# Side-chain requirements of a minibinder against a Swt1-like HEPN domain

The target is a bacterial Swt1-like HEPN domain-containing protein.

Target sequence: MAALYVAFFCLENAVRDLISERLLERKGINWWDECVSPKIKRDVESLKVKEEKNKYHAQRSPALIGYTMFGNLAQIIINNWQEFSDLFPDQAWITSRFNDLEMSRNIIMHTGILPDIEIERIESIVRDWIRQVG

Starting binder sequence: DDDDDEFDEEFDEVIEAAAEKIEAFEAALEALVEMFIEADGDGDDSAREIISLAIALLAKWVKRMKRFFRRIIERFERARERKRRRRKKRHQ

Predicted complex (target, then binder):
């Protein structure tokens, strides 16, 4: 299970970095304010404030995108599709895979275990990501 | 002026964040190799497979981050140079 958490961590941050790299280059330094929906901004700010109050817990990344999850990440990509459409065959490629990843994360959070079939799905998604983006 | 200082501060924050991520993930790569060795010694084939994928993903991600880091430095230095030239021209 430790290895699976590391794989999720690596993939999640690879996705965050792709988004921030692409939008920073194409929209400029103010991309977060310009490209991210008000709902996501509110959710992220709420998490950031909550973590600042709880000094006993390690804070997440100082960048605001570091407070996002796969559902948020998919939404940012889809809402700014013109900036990502060269990397992916269609929007469904993103939504189906990111939905699966979010569901797997929820299973782990509720049970602490992920069935082998779900591990294989994550492995397939990681391979797809490496092939498509890498 | 204050606008120029704010731009330079945001650039420095982006660079610092990228450097910290690269260092963290290079350390994570070392940890993954140790985890792989342990899983191999335990005969845990499932753990070895997911660790191998994490290593492959992380290695490619670090390489891509280093390329991005070089590109963003170059872009910001060009923007900074354009501002210096405009300021110099205005004061002449």
């Amino acid at each position: 299970m430790a290895a699976l958490y590391v794989a999720f961590f690596c993939l999640e941050n690879a996705v965050r970095d792709l988004i921030s790299e692409r939008l920073l280059e194409r929209k400029g330094i103010n991309w977060w304010d310009e490209c991210v929906s008000p709902k996501i901004k509110r959710d992220v700010e709420s998490l950031k404030v909550k973590e600042e109050k709880n000094k006993y817990h390690a804070q997440r990344s100082p960048a605001l995108i570091g407070y996002t999850m796969f559902g948020n990440l998919a939404q940012i990509i889809i809402n700014n599709w013109q900036e990502f459409s060269d990397l992916f065959p269609d929007q469904a490629w993103i939504t189906s895979r990111f939905n699966d990843l979010e569901m797997s994360r929820n299973i782990i959070m509720h049970t602490g275990i992920l069935p082998d079939i779900e591990i294989e799905r994550i492995e397939s998604i990681v391979r797809d990501w490496i092939r498509q983006v890498g | 002026d204050d606008d120029d200082d704010e731009f330079d501060e945001e650039f420095d924050e982006v660079i610092e964040a990228a450097a910290e991520k690269i260092e963290a993930f290079e350390a994570a790569l070392e940890a993954l190799v140790e985890m792989f060795i342990e899983a191999d010694g335990d005969g845990d084939d499932s753990a070895r497979e997911i660790i191998s994928l994490a290593i492959a993903l992380l290695a490619k991600w670090v390489k891509r981050m280093k390329r991005f880091f070089r590109r963003i430095i170059e872009r910001f230095e060009r923007a900074r140079e354009r501002k210096r030239r405009r300021r110099k021209k205005r004061h002449q």

All structures and changes in binding described here are computed predictions rather than measurements.

## Polar positions and the later turns of helix 2

The first variant, R64V in the binder's helix 2, scores below the starting design, which remains the baseline. The arginine forms a salt bridge with target E21 and a hydrogen bond to the backbone of target A14. Valine is short and nonpolar and can supply neither, which may explain the decline, although the variant cannot be placed reliably on the target.

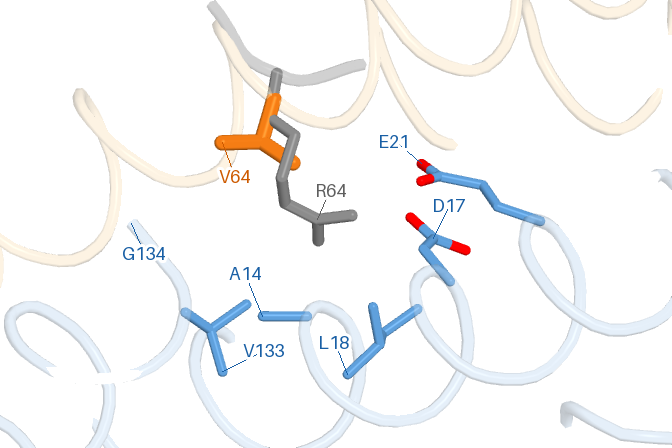
R64V laid onto the earlier pose, with the old side chain gray, the new one orange and target residues, including A14 and E21, blue. These views use one predicted model apiece and draw its polar contacts as dashes; the text goes by what most predictions agree on, which may be fewer bonds.

E13Q, in helix 1, leaves predicted affinity essentially unchanged and is not kept. Neither glutamate nor glutamine makes a lasting contact with the target, so the charge here appears to matter little.

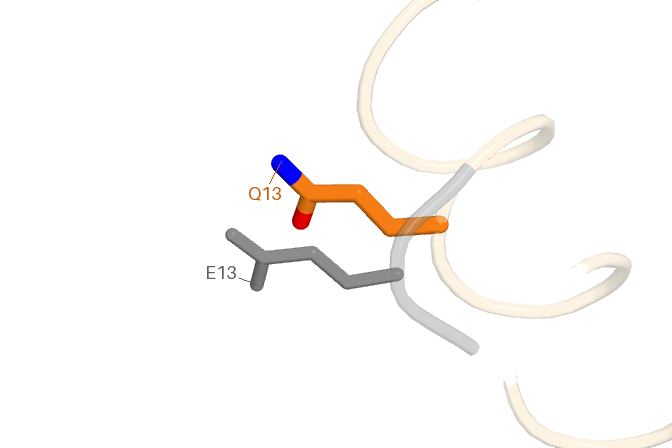
E13Q, with no target residue near enough to be drawn.

With R75K in helix 2, the design scores about level with the baseline, which stays in place. The arginine's hydrogen bond to the backbone of target E25 gives way to a glancing contact, while binder F7 and I72 gain packing against target I29 and E25, respectively. Either the bond is worth little or these gains offset it.

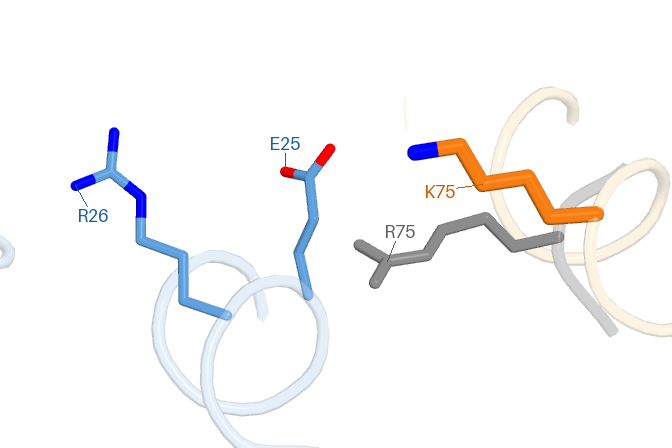
R75K beside target E25 and R26.

F68W, also in helix 2, scores above the baseline and is carried forward. Phenylalanine rests against target E21 and E25, whereas tryptophan lies against E21 and L24 and donates a hydrogen bond to the E21 backbone. The indole combines a broad ring with a polar NH, which plausibly suits this mixed acidic and nonpolar surface. Elsewhere, binder R64 gains contact with target L18, while binder F25, M35 and M65 lose some packing.

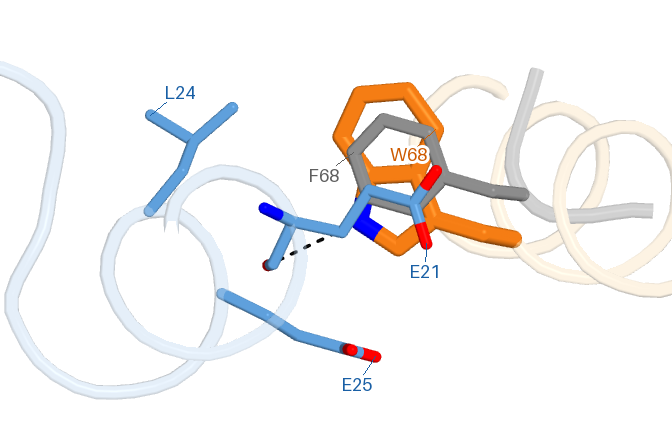
F68W with target E21, L24 and E25.

## The central face and its flanks

The next variant combines F25W and L32Q in helix 1 with E49D and R71Y in helix 2, and its predicted affinity is far lower. In the baseline, binder F25 grazes target F9, N13 and D17, binder L32 lies against target V6, and binder E49 and R71 form salt bridges with target R127 and E25. The variant yields no dependable model and is discarded. A polar group facing valine, a bulkier ring or weakened charge pairing could each contribute.

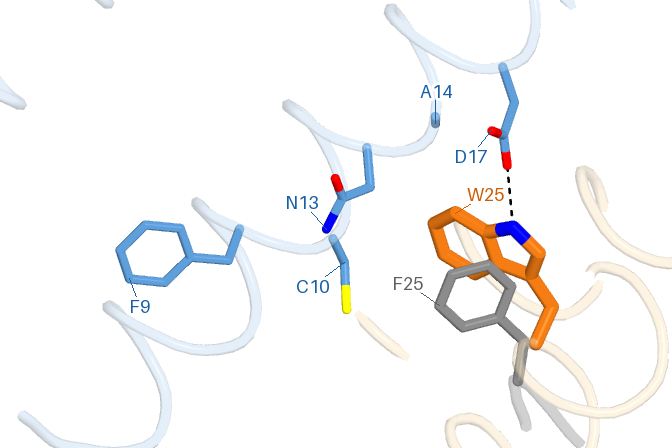
F25W among target F9, C10, N13, A14 and D17.

Together, F7D and K21D in helix 1 and A56E and L57F in helix 2 score far above the baseline, and all four are retained. Binder L57 already contacts target C10, L11, V126 and I130; phenylalanine keeps these partners and also reaches A14 and W129. Binder E56 settles against target I130, which alanine only brushed, and binder D7 grazes target I29, where F7 had no stable contact. Binder F11 and F25 gain packing, while I50 and A54 lose some.

Fuller occupation of the hydrophobic patch by F57 is an attractive explanation, but no mutation is isolated. K21D even replaces a salt bridge to target D17 with a close pair of like charges, so a favorable set need not be favorable in every member.

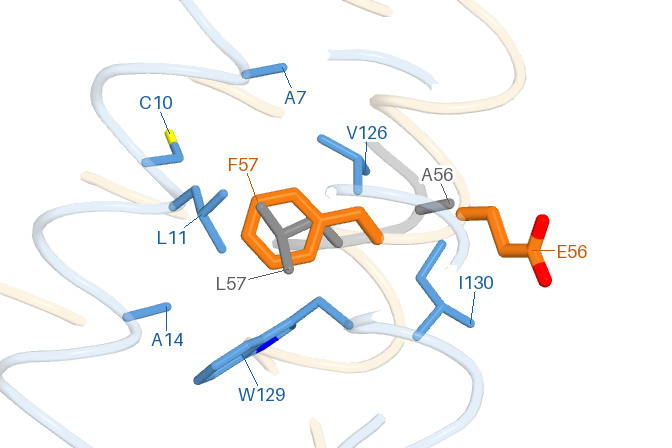
L57F and A56E with target residues including C10, L11, W129 and I130.

When E10I and A28D in helix 1 accompany F57V and I72Y in helix 2, the design scores far below the new baseline and is dropped. No trustworthy placement emerges, so only the former contacts offer clues. Valine probably underfills the patch occupied by F57, and D28 brings a charge where alanine skimmed target V6 and C10. The packing of binder E10 on target I29, and of binder I72 on target L24, may also suffer.

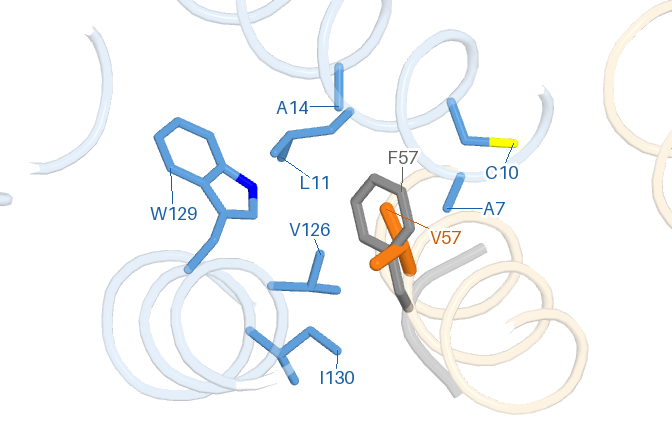
F57V facing target residues including C10, L11, V126 and W129.

For R64K in helix 2, predicted affinity is far lower, and arginine stays. In this baseline R64 pairs with target E21 and lies near target R22; the lysine variant's binding mode is unresolved. Since lysine keeps the positive charge and valine also scored lower, the position seems to depend on the reach or shape of arginine's guanidinium group.

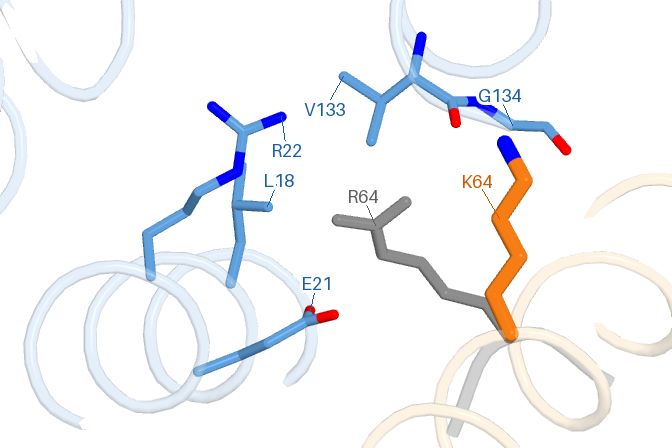
R64K laid onto the earlier pose, near target L18, E21, R22 and V133.

## Along both helices, from rim to core

E49R, early in helix 2, scores on a par with the baseline and is not adopted. The glutamate has no persistent contact at this stage. Arginine forms a salt bridge with target E123 but approaches the like-charged target R127, and binder R64 loses its bridge to target E21. These effects may cancel, and the result suggests that R64 offers more than that bridge alone.

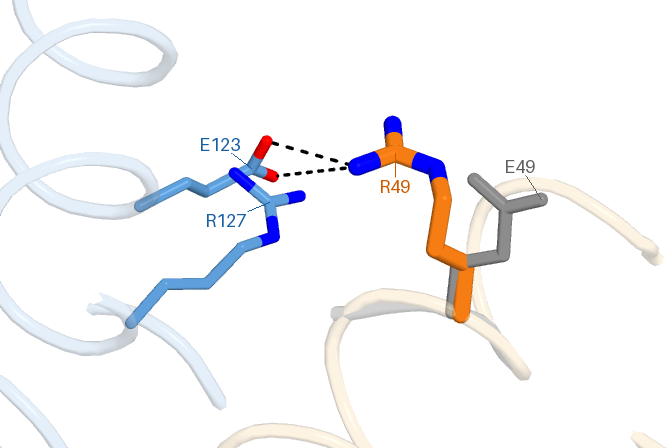
E49R with target E123 and R127.

Predicted affinity is lower with A28F in helix 1, so the alanine is kept. It makes only light contact with target V6 and C10, whereas phenylalanine presses against both and against F9. Binder M65 meanwhile loses its contact with target D17. The added packing does not account for the decline; perhaps the ring disturbs the seating of the helices.

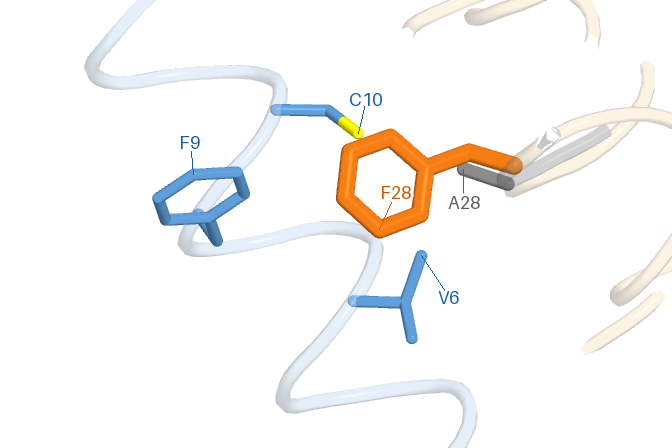
A28F against target V6, F9 and C10.

The mutation I72W, late in helix 2, scores far below the baseline and is set aside. Isoleucine sits against target L24, a natural pairing of aliphatic side chains. Tryptophan may be too large for this spot, although it is accommodated one turn away at position 68. The modelled complex is too uncertain to confirm this.

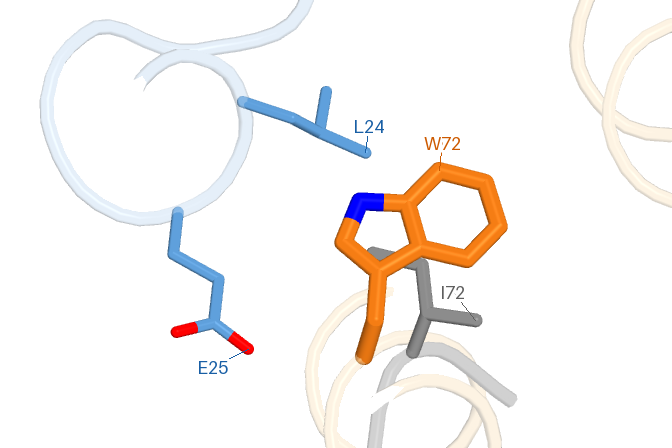
I72W laid onto the earlier pose, beside target L24 and E25.

A variant carrying E10A and F25A in helix 1 with I50L and R71F in helix 2 has far lower predicted affinity and is not retained. Binder A25 loses the ring's contacts with target C10, N13 and A14, and binder F71 gives up salt bridges to target E21 and E25. Binder A10 still meets target I29, and binder L50 keeps target L4 while adding E123. Binder W61 also shifts from target L18, W129 and V133 toward C10, N13 and D17. It may be moving into the space vacated by F25, though the four mutations cannot be separated here.

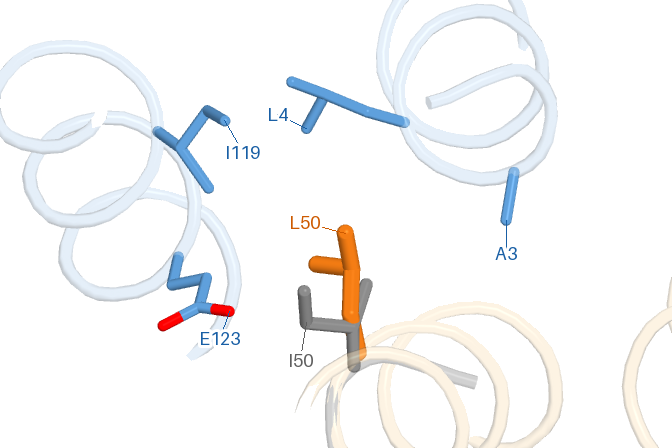
I50L with target A3, L4, I119 and E123.

A54I, in helix 2, scores below the baseline, which is left unchanged. Isoleucine packs against target A3 and A7, which alanine scarcely reaches. As at position 28, more contact accompanies a poorer result, suggesting that a small residue lets the two proteins approach closely.

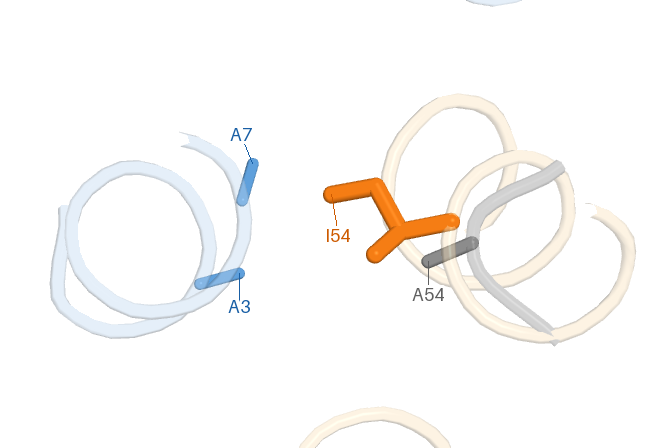
A54I opposite target A3 and A7.

Predicted affinity holds about steady with R71N in helix 2, which is not carried forward. Asparagine abandons the salt bridges to target E21 and E25, and binder R75 loses its hydrogen bond to the target E25 backbone. These interactions appear dispensable, perhaps because water competes for the same groups. Losing the bridges is thus unlikely to explain by itself the earlier decline of the set containing R71F.

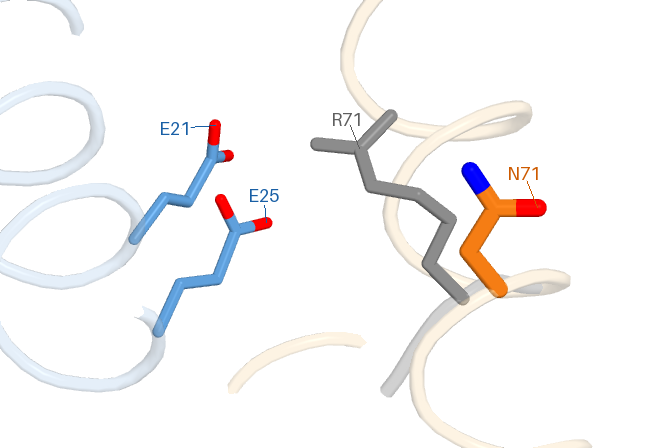
R71N near target E21 and E25.

Introducing L53K in helix 2 gives a design that scores far below the baseline, so leucine remains. It lies against target E123, V126 and R127, whereas the lysine variant finds no convincing position on the target. Despite its charged residues, this site probably acts as a nonpolar surface formed by valine and the neighboring side-chain stems. Burying lysine there, near target R127, would be costly.

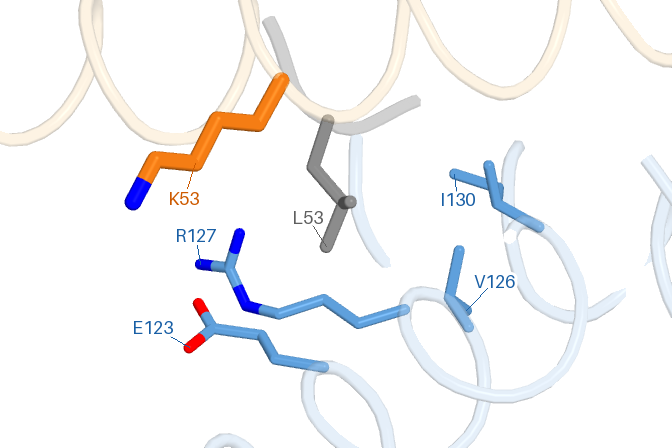
L53K laid onto the earlier pose, with target E123, V126, R127 and I130.

## The middle of helix 1 and the early turns of helix 2

With A24M in helix 1, predicted affinity is higher, and this variant becomes the baseline. Alanine has no stable contact, while methionine reaches target F9 and N13; binder R64 also gains packing against target V133. The flexible side chain seems to extend the interface into free space, unlike the enlargements at positions 28 and 54, where alanine already touches the target.

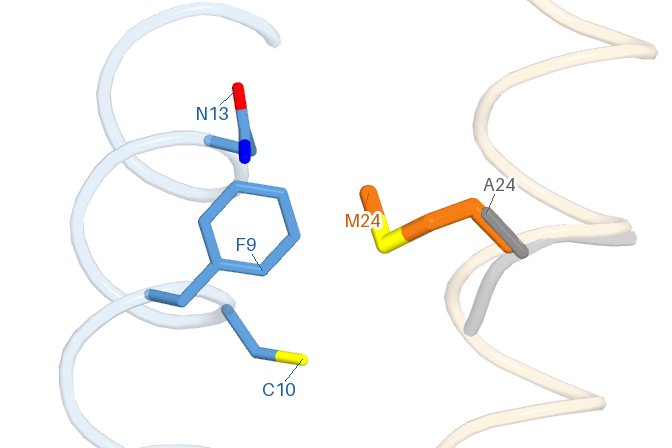
A24M with target F9, C10 and N13.

The combination of E20D and F25Y in helix 1 with L53F and F57D in helix 2 scores far below the baseline and is rejected. Its bound arrangement cannot be established. Aspartate is a poor chemical match for the hydrophobic patch around target L11 and W129 that F57 fills. However, the salt bridge from binder E20 to target R60 and the packing of binder F25 and L53 may be disturbed as well.

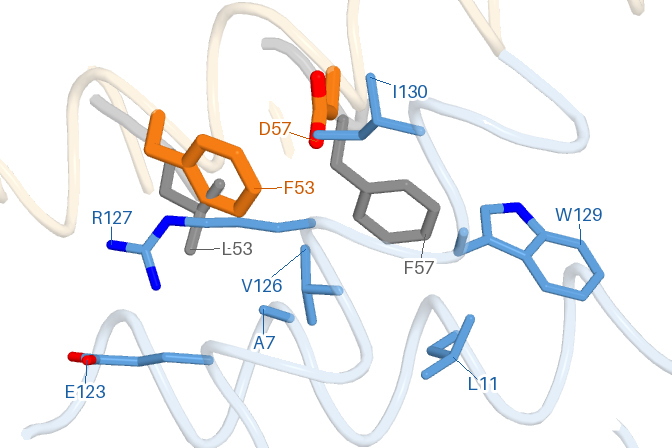
F57D and L53F laid onto the earlier pose, with target residues including L11, V126, R127 and W129.

On its own, I50L in helix 2 scores much the same as the baseline and is not kept. Both isomers contact target L4, and leucine adds E123 without evident benefit. This mutation is therefore an unlikely cause of the decline seen when it accompanied E10A, F25A and R71F.

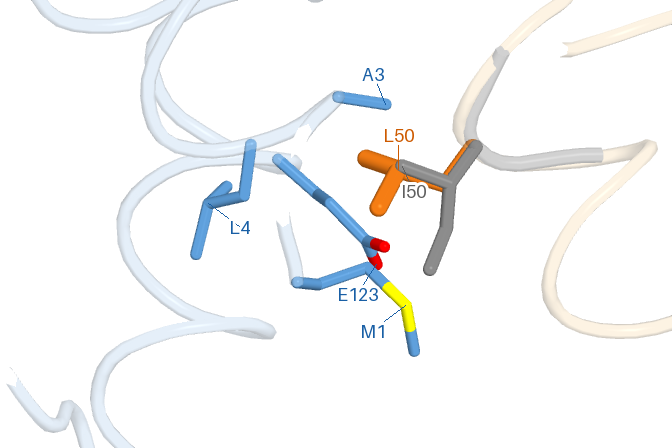
I50L beside target M1, A3, L4 and E123.

## The assembled interface

The best design carries F7D, K21D, A24M, A56E, L57F and F68W. It scores far above the starting design, and its interface is modelled with confidence.

Final sequence: DDDDDEDDEEFDEVIEAAAEDIEMFEAALEALVEMFIEADGDGDDSAREIISLAIEFLAKWVKRMKRWFRRIIERFERARERKRRRRKKRHQ

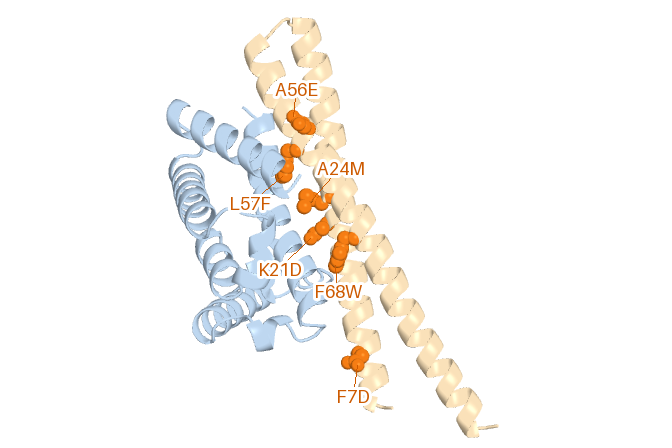
The whole final complex, with the target pale blue, the binder pale orange and side chains that differ from the start as orange spheres.

The predictions favor a binder with a closely fitted hydrophobic center. Binder F57 occupies the patch formed by target C10, L11, A14, V126, W129 and I130, flanked by binder F25, L53 and W61. Support for phenylalanine at positions 25 and 57 comes only from combined mutations, and W61 is implicated by its contacts alone. Single mutations favor methionine at 24 against target F9 and N13, leucine over lysine at 53, arginine at 64 near target E21, tryptophan at 68 over target E21 and E25, and isoleucine over tryptophan at 72 against target L24.

Binder positions 13, 49, 50, 71 and 75 tolerate the single substitutions tried, and gaining or losing a peripheral salt bridge changes predicted affinity little. The predictions argue against placing charge in the hydrophobic center, shrinking its aromatic rings, exchanging R64 even for lysine, or adding bulk at positions 28, 54 and 72.